Side-chain swaps in a minibinder against a DUF4102 domain-containing protein

The target is a DUF4102 domain-containing protein from Rhodobacterales.

Target sequence: MTAPLFHRETDDRYHGEIARHGRFRVVACKDGLQWIVQRRKAGAGGRWVALGYFRTRDALLRLWTALDCPVGPDLAHLPRTFGGSAHG

Starting binder sequence: SLSKEEAIEALKKLLAFFTGASPNSVEAYTVELFDKKKGKLVTVVIAMYSAPGNHNVLVLVMDDDDKDIEEARYEIVKEWFHKVKAEEANQ

This is the structural model for those sequences.
Amino acid sequence: MTAPLFHRETDDRYHGEIARHGRFRVVACKDGLQWIVQRRKAGAGGRWVALGYFRTRDALLRLWTALDCPVGPDLAHLPRTFGGSAHG
Amino acid sequence: SLSKEEAIEALKKLLAFFTGASPNSVEAYTVELFDKKKGKLVTVVIAMYSAPGNHNVLVLVMDDDDKDIEEARYEIVKEWFHKVKAEEANQ
């Protein structure tokens, strides 16, 4: 038996998760286009909702730090643009 | 509680701050999407910024939403990103 593949971006176990802090997380979208910053719904059983859709690391990080989330290596090492060089 | 106009202006300022752009270069508008679970329309505010290599979107739902609204919102943003990527490829 293979493990279930969680391909819905709203799922708590979504396979494209990059980083999580408290009620916030960053995922790569299911279509390979962009990063999504999400917030977990209060009282809901593990469902996540989008706050923003980003193709630049800098804009994503400004929102992340505005949400009082620490920037760990998973986000610091993202490329400057989605799908670009990590050292750009 | 925010009015639509207040939400639009706030989201424009936030996205401008996050992208390093002027608020006047950010587009923002509202979209009414049908929420099947609630049986009513839900207002979504979308702010968008686009320049070569710098395409970012913030969203705000004025009411609590469900999965169908998330999916509709995602498709709107996806179509927009496809359009801007196509324009970059033609430059």

All structures and binding effects described here are computed predictions, and none has been measured.

1. Carrying F18H, the binder is predicted to bind more weakly than the starting design, which remains the reference, the best design so far. Phe18, in the binder's first helix, lies against target Ala59, Arg62, Leu63 and Ala66. With histidine, the complex cannot be modelled reliably. A polar ring probably suits this largely nonpolar patch poorly.

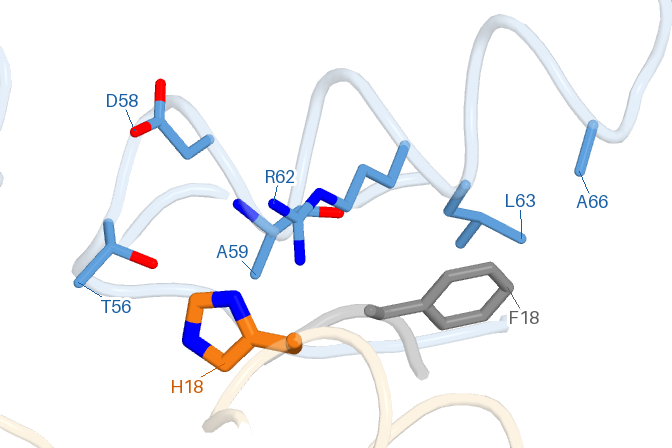
F18H laid onto the earlier pose, with the old side chain gray, the new one orange and target residues, including Arg62 and Leu63, blue. Only one of the repeated predictions is pictured each time, with dashes for its possible hydrogen bonds; the description keeps to bonds found in a majority of the models.

2. The predicted effect of K85D on binding is favorable. Lys85, in the binder's second helix, only grazes target Leu33, whereas aspartate forms a salt bridge with target Arg55. Reversing the charge near that arginine plausibly explains the gain. This variant becomes the reference.

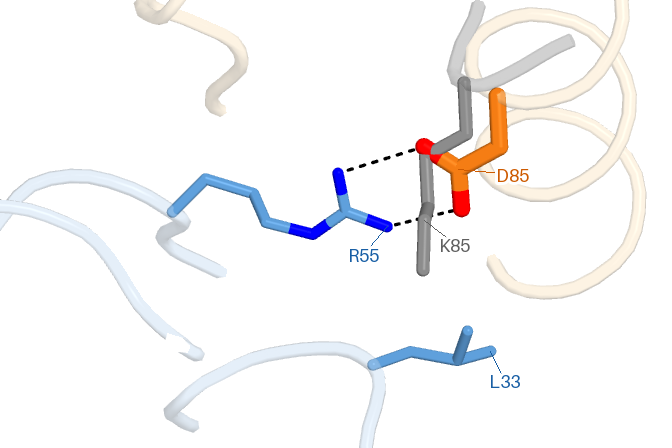
K85D with target Leu33 and Arg55.

3. If F18V is applied, binding is expected to rise sharply. Valine keeps the contacts that phenylalanine makes with target Arg62 and Leu63, and binder Leu58 now meets target Phe54. A smaller side chain that is still nonpolar may let the neighboring surfaces settle together. The swap joins K85D in the reference.

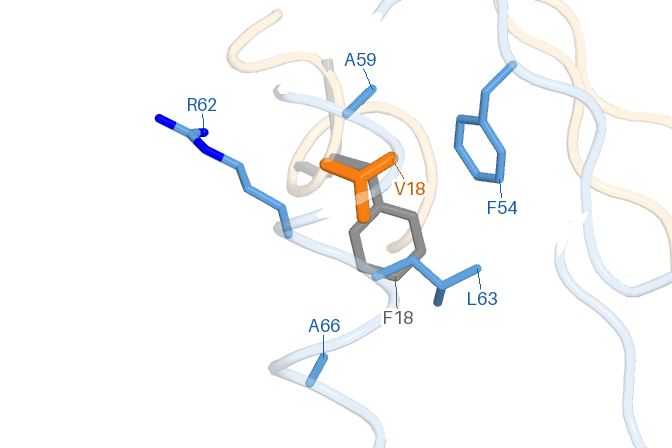
F18V with target Phe54, Arg62 and Leu63.

4. For L14F, the prediction is unfavorable. Leu14, in the binder's first helix, hardly reaches target Leu63. Phenylalanine rests against it, but binder Val59 loses contact with target Ala50, so the added bulk may disturb the fit elsewhere. The reference keeps leucine.

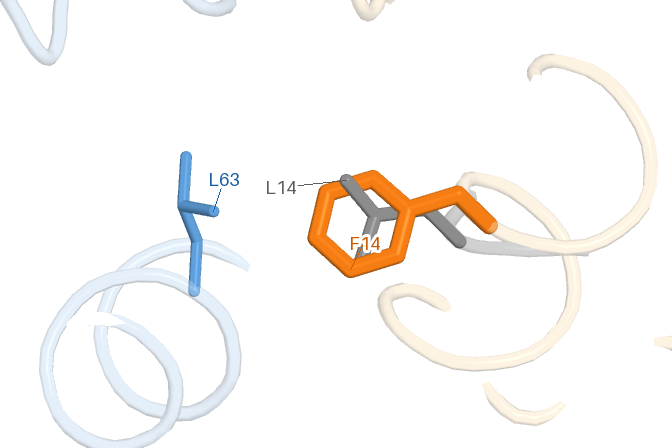
L14F with target Leu63.

5. With L58F, binding is expected to fall far below that of the reference. Leu58, in the binder's third strand, touches target Phe54, and phenylalanine also reaches Gly52 and Leu63. However, binder Asn56 loses its hydrogen bond to the backbone of target Thr56, and binder Val59 no longer packs against target Ala50 and Leu51. The ring seems to wedge the paired binder and target strands apart, and it is not kept.

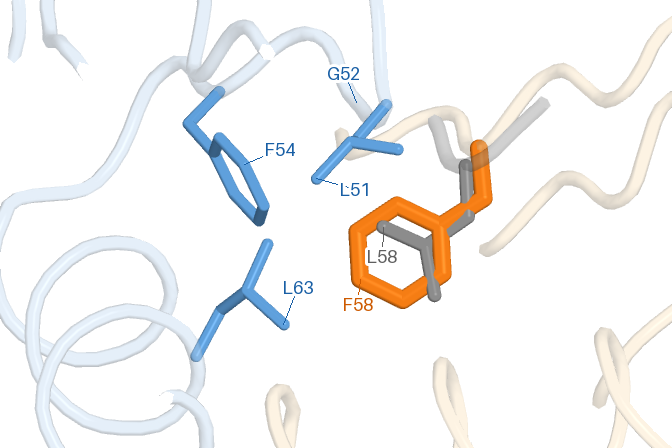
L58F with target Gly52, Phe54 and Leu63.

6. Carrying D65I, the binder is predicted to bind about as well as the reference. This binder loop residue gives up a salt bridge with target Lys41, keeps its backbone hydrogen bond to that lysine and gains contact with target Val49. Binder Val61 also meets target Leu51, while binder Tyr74 loses target Lys30 and Ile36. Gains and losses appear to cancel, and Asp65 stays.

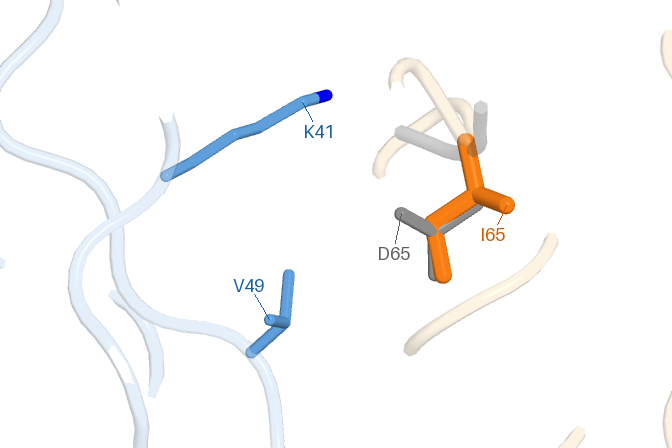
D65I with target Lys41 and Val49.

7. The computed verdict on V57T + V77L is strongly unfavorable. Both binder valines, one in the third strand and one in the second helix, lean on target Tyr53. Leu77 still does, but Thr57 retains only the backbone hydrogen bond. Binder Val59 also loses packing against target Ala50 and Leu51, and binder Asp65 its backbone hydrogen bond to target Lys41. Polarity at 57, bulk at 77 or both could be responsible, and neither swap is kept.

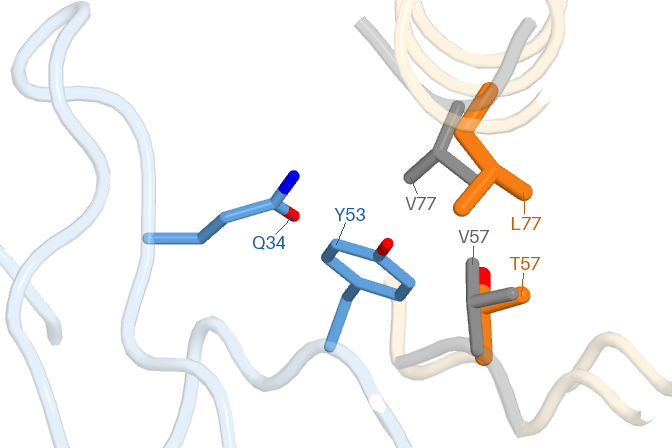
V57T + V77L with target Gln34 and Tyr53.

8. If F81D is applied, predicted binding drops steeply. Phe81, in the binder's second helix, sits against target Gln34, Tyr53 and Arg55, and with aspartate no dependable binding arrangement emerges. Even near an arginine, a short acid apparently cannot replace the broad surface of a ring. Phe81 stays.

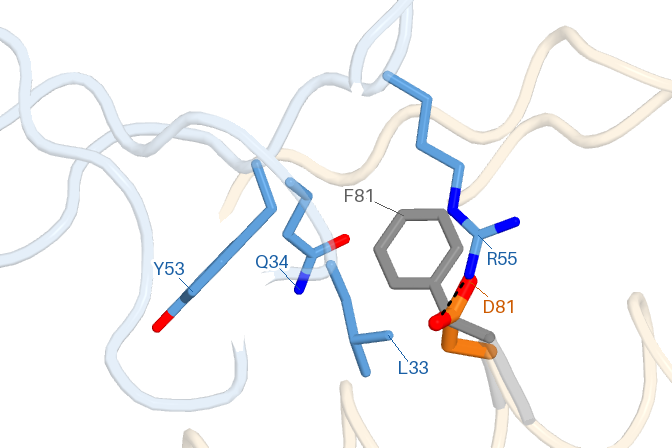
F81D with target Gln34, Tyr53 and Arg55.

9. For E70V, the prediction is strongly unfavorable. Glu70, in the binder's second helix, touches target Thr10 and Val49 and hydrogen-bonds to the backbone of Ala50. Valine cannot make that bond and only brushes Thr10, while binder Asn56 and Val59 also lose contacts. Glutamate's reach and polar tip probably both matter, and the reference retains it.

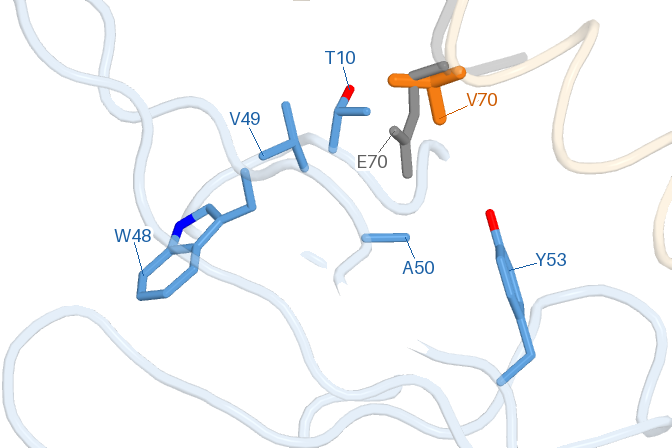
E70V with target Thr10, Val49 and Ala50.

10. With T19D, binding is expected to decrease greatly. Thr19, in the binder's first helix, makes only glancing contact with target Ala59 and Arg62, and the variant cannot be placed on the target with confidence. Such light contacts do not explain the loss, though aspartate may be costly in a helix or where partly buried. Thr19 stays.

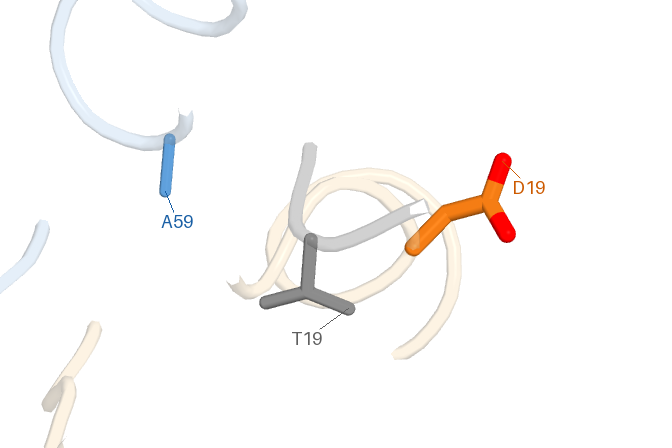
T19D laid onto the earlier pose, with target Ala59.

11. Carrying K67E + R73I, the binder is predicted to bind much more strongly than the reference. Both swaps lie in its second helix. Lys67 touches target Arg47 and sits near the like charge of target Arg8, whereas glutamate forms a salt bridge with Arg47. Arg73 skims target Val49, Ala50 and Tyr53, whereas isoleucine packs against the Tyr53 ring. Binder Asp65 trades its salt bridge with target Lys41 for contact with Val49, and binder Tyr74 gains a hydrogen bond to the backbone of target Asp31. Charge matching and nonpolar packing may both help, but their shares cannot be separated. Both swaps enter the reference.

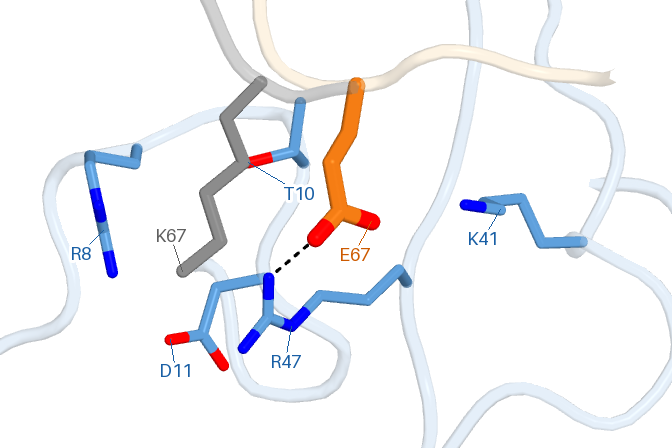
K67E with target Arg8, Lys41 and Arg47.

12. The predicted effect of D65Q is neutral. In the current reference, binder Asp65 forms a salt bridge with target Arg39 and touches Lys41 and Val49. Gln65 loses the bridge, keeps the Val49 contact and makes a backbone hydrogen bond to Lys41, while binder Tyr74 loses its bond to the backbone of target Asp31. As with isoleucine, the charge here seems dispensable. The reference is unchanged.

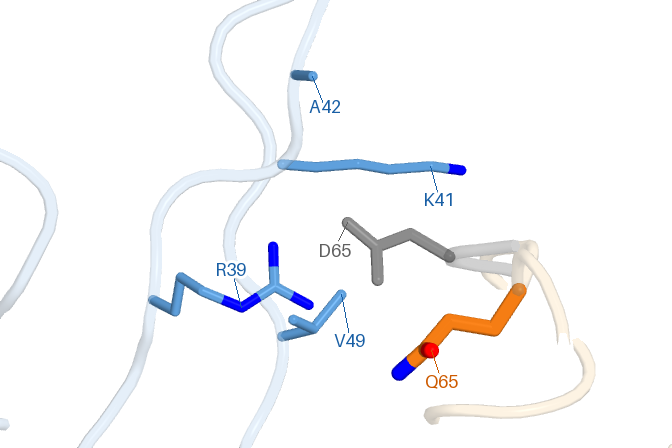
D65Q with target Arg39, Lys41 and Val49.

13. If E67W is applied, binding is expected to stay about level. Tryptophan gives up the salt bridge with target Arg47 and lies against target Lys41 and Val49, while binder Asp68 takes over the bridge. Among other shifts, binder Glu70 loses its hydrogen bond to target Ala50, and binder Ile73 its contact with target Tyr53. The rearrangement seems to be an even trade, and Glu67 stays.

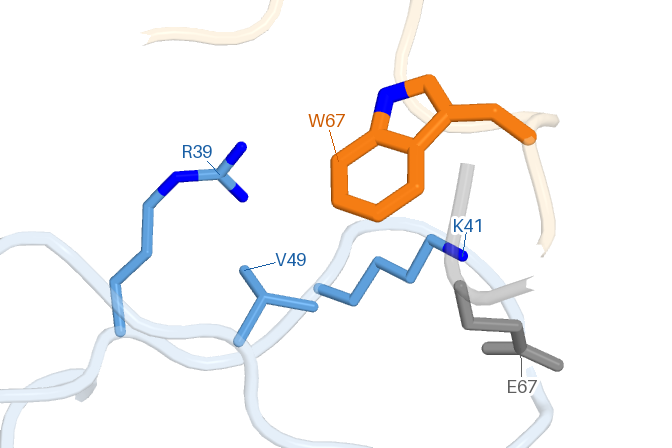
E67W with target Arg39, Lys41 and Val49, the old binder laid onto the new pose.

14. For V57E, the prediction is strongly unfavorable. Like valine, glutamate packs against target Tyr53 and pairs with its backbone, but binder Asn56 loses its hydrogen bonds to target Thr56, and binder Val59 its contact with target Ala50. Together with the Thr57 variant, this suggests that a polar side chain here unsettles the strand. Val57 is retained.

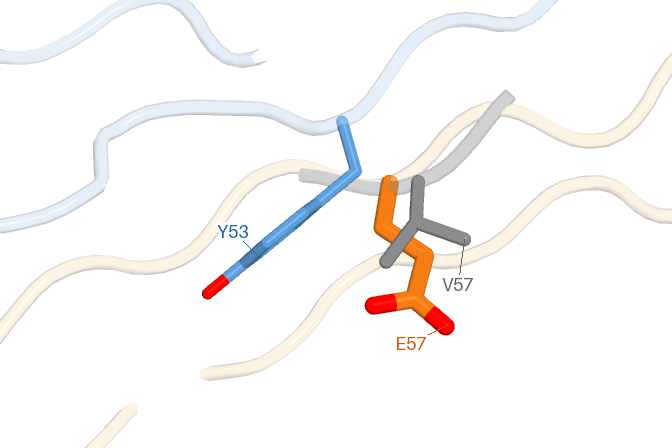
V57E with target Tyr53.

15. With V59L, binding is expected to decrease relative to the reference. Leucine preserves this strand position's contacts with target Ala50, Leu51 and Tyr53, including the backbone pairing with Leu51. Yet binder Tyr74 loses contact with target Ile36 and its bond to the backbone of Asp31, so the longer side chain may nudge the second helix. Val59 stays.

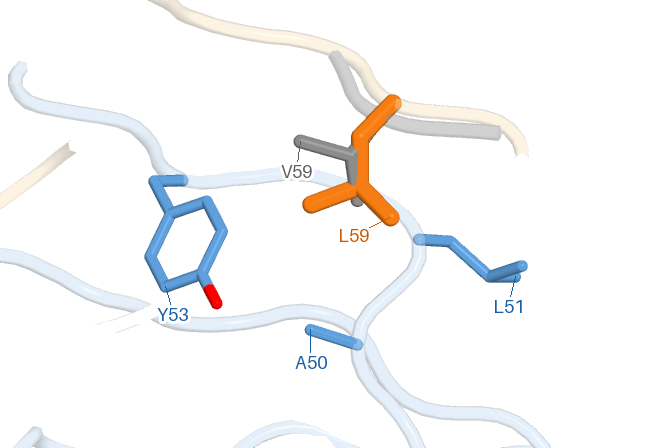
V59L with target Ala50, Leu51 and Tyr53.

16. Carrying F81Y, the binder is predicted to bind much as the reference does. The ring still rests on target Gln34 and Arg55, and a hydrogen bond to the backbone of target Tyr53 replaces packing against that residue. Set beside the aspartate variant, this points to the ring as the important feature. The reference keeps Phe81.

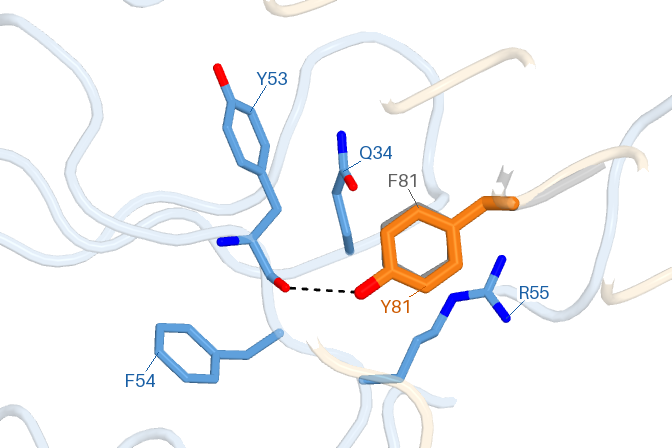
F81Y with target Gln34, Tyr53 and Arg55.

17. The computed verdict on H82K is neutral. His82, in the binder's second helix, touches target Leu33, while lysine finds no lasting partner on the target. That contact apparently contributes little, and the swap is not carried forward.

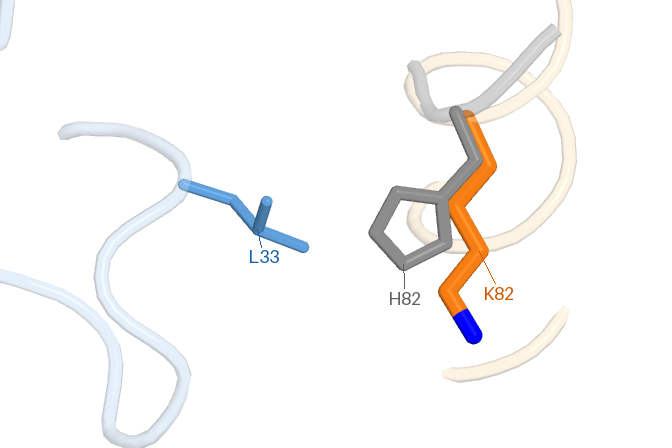
H82K with target Leu33.

The best design overall is variant 11, which carries F18V + K67E + R73I + K85D. It is predicted to bind far better than the starting design, and its interface is modelled with confidence.

Final binder sequence: SLSKEEAIEALKKLLAFVTGASPNSVEAYTVELFDKKKGKLVTVVIAMYSAPGNHNVLVLVMDDDDEDIEEAIYEIVKEWFHKVDAEEANQ

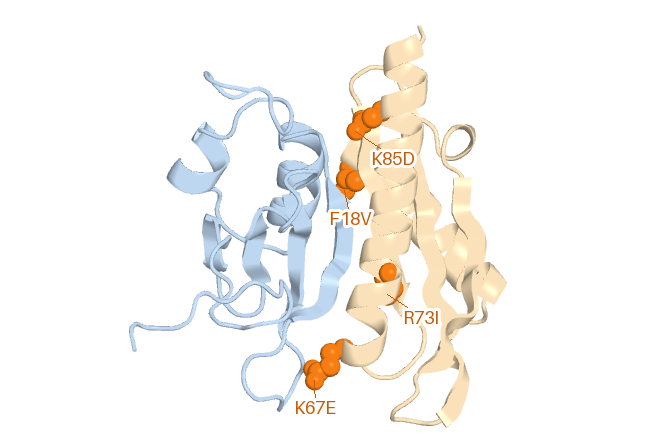
The final complex, with the target pale blue, the binder pale orange and the side chains of F18V + K67E + R73I + K85D as orange spheres.

Against this target, the predictions favor a binder strand whose residues 55, 57 and 59 pair with the backbone of target Arg55, Tyr53 and Leu51. That strand does best with valine at 57 and 59 and leucine at 58, while its Asn56 hydrogen-bonds to target Thr56. In the binder's first helix, a compact nonpolar residue at 18 suits the patch at target Arg62 and Leu63.

Along the binder's second helix, the favored design has glutamate at 70 to reach the backbone of target Ala50, nonpolar residues at 73 and 77 against target Tyr53, and an aromatic ring at 81. Binder Tyr74 and Lys78 engage target Asp31, though no variant tests them. Acids at 67 and 85 complement target Arg47 and Arg55, with tryptophan doing about as well at 67. Binder positions 65 and 82 tolerate the swaps tried.

The predictions argue against extra bulk at binder positions 14, 58 and 59, histidine at 18, valine at 70, and acids at 19, 57 or 81.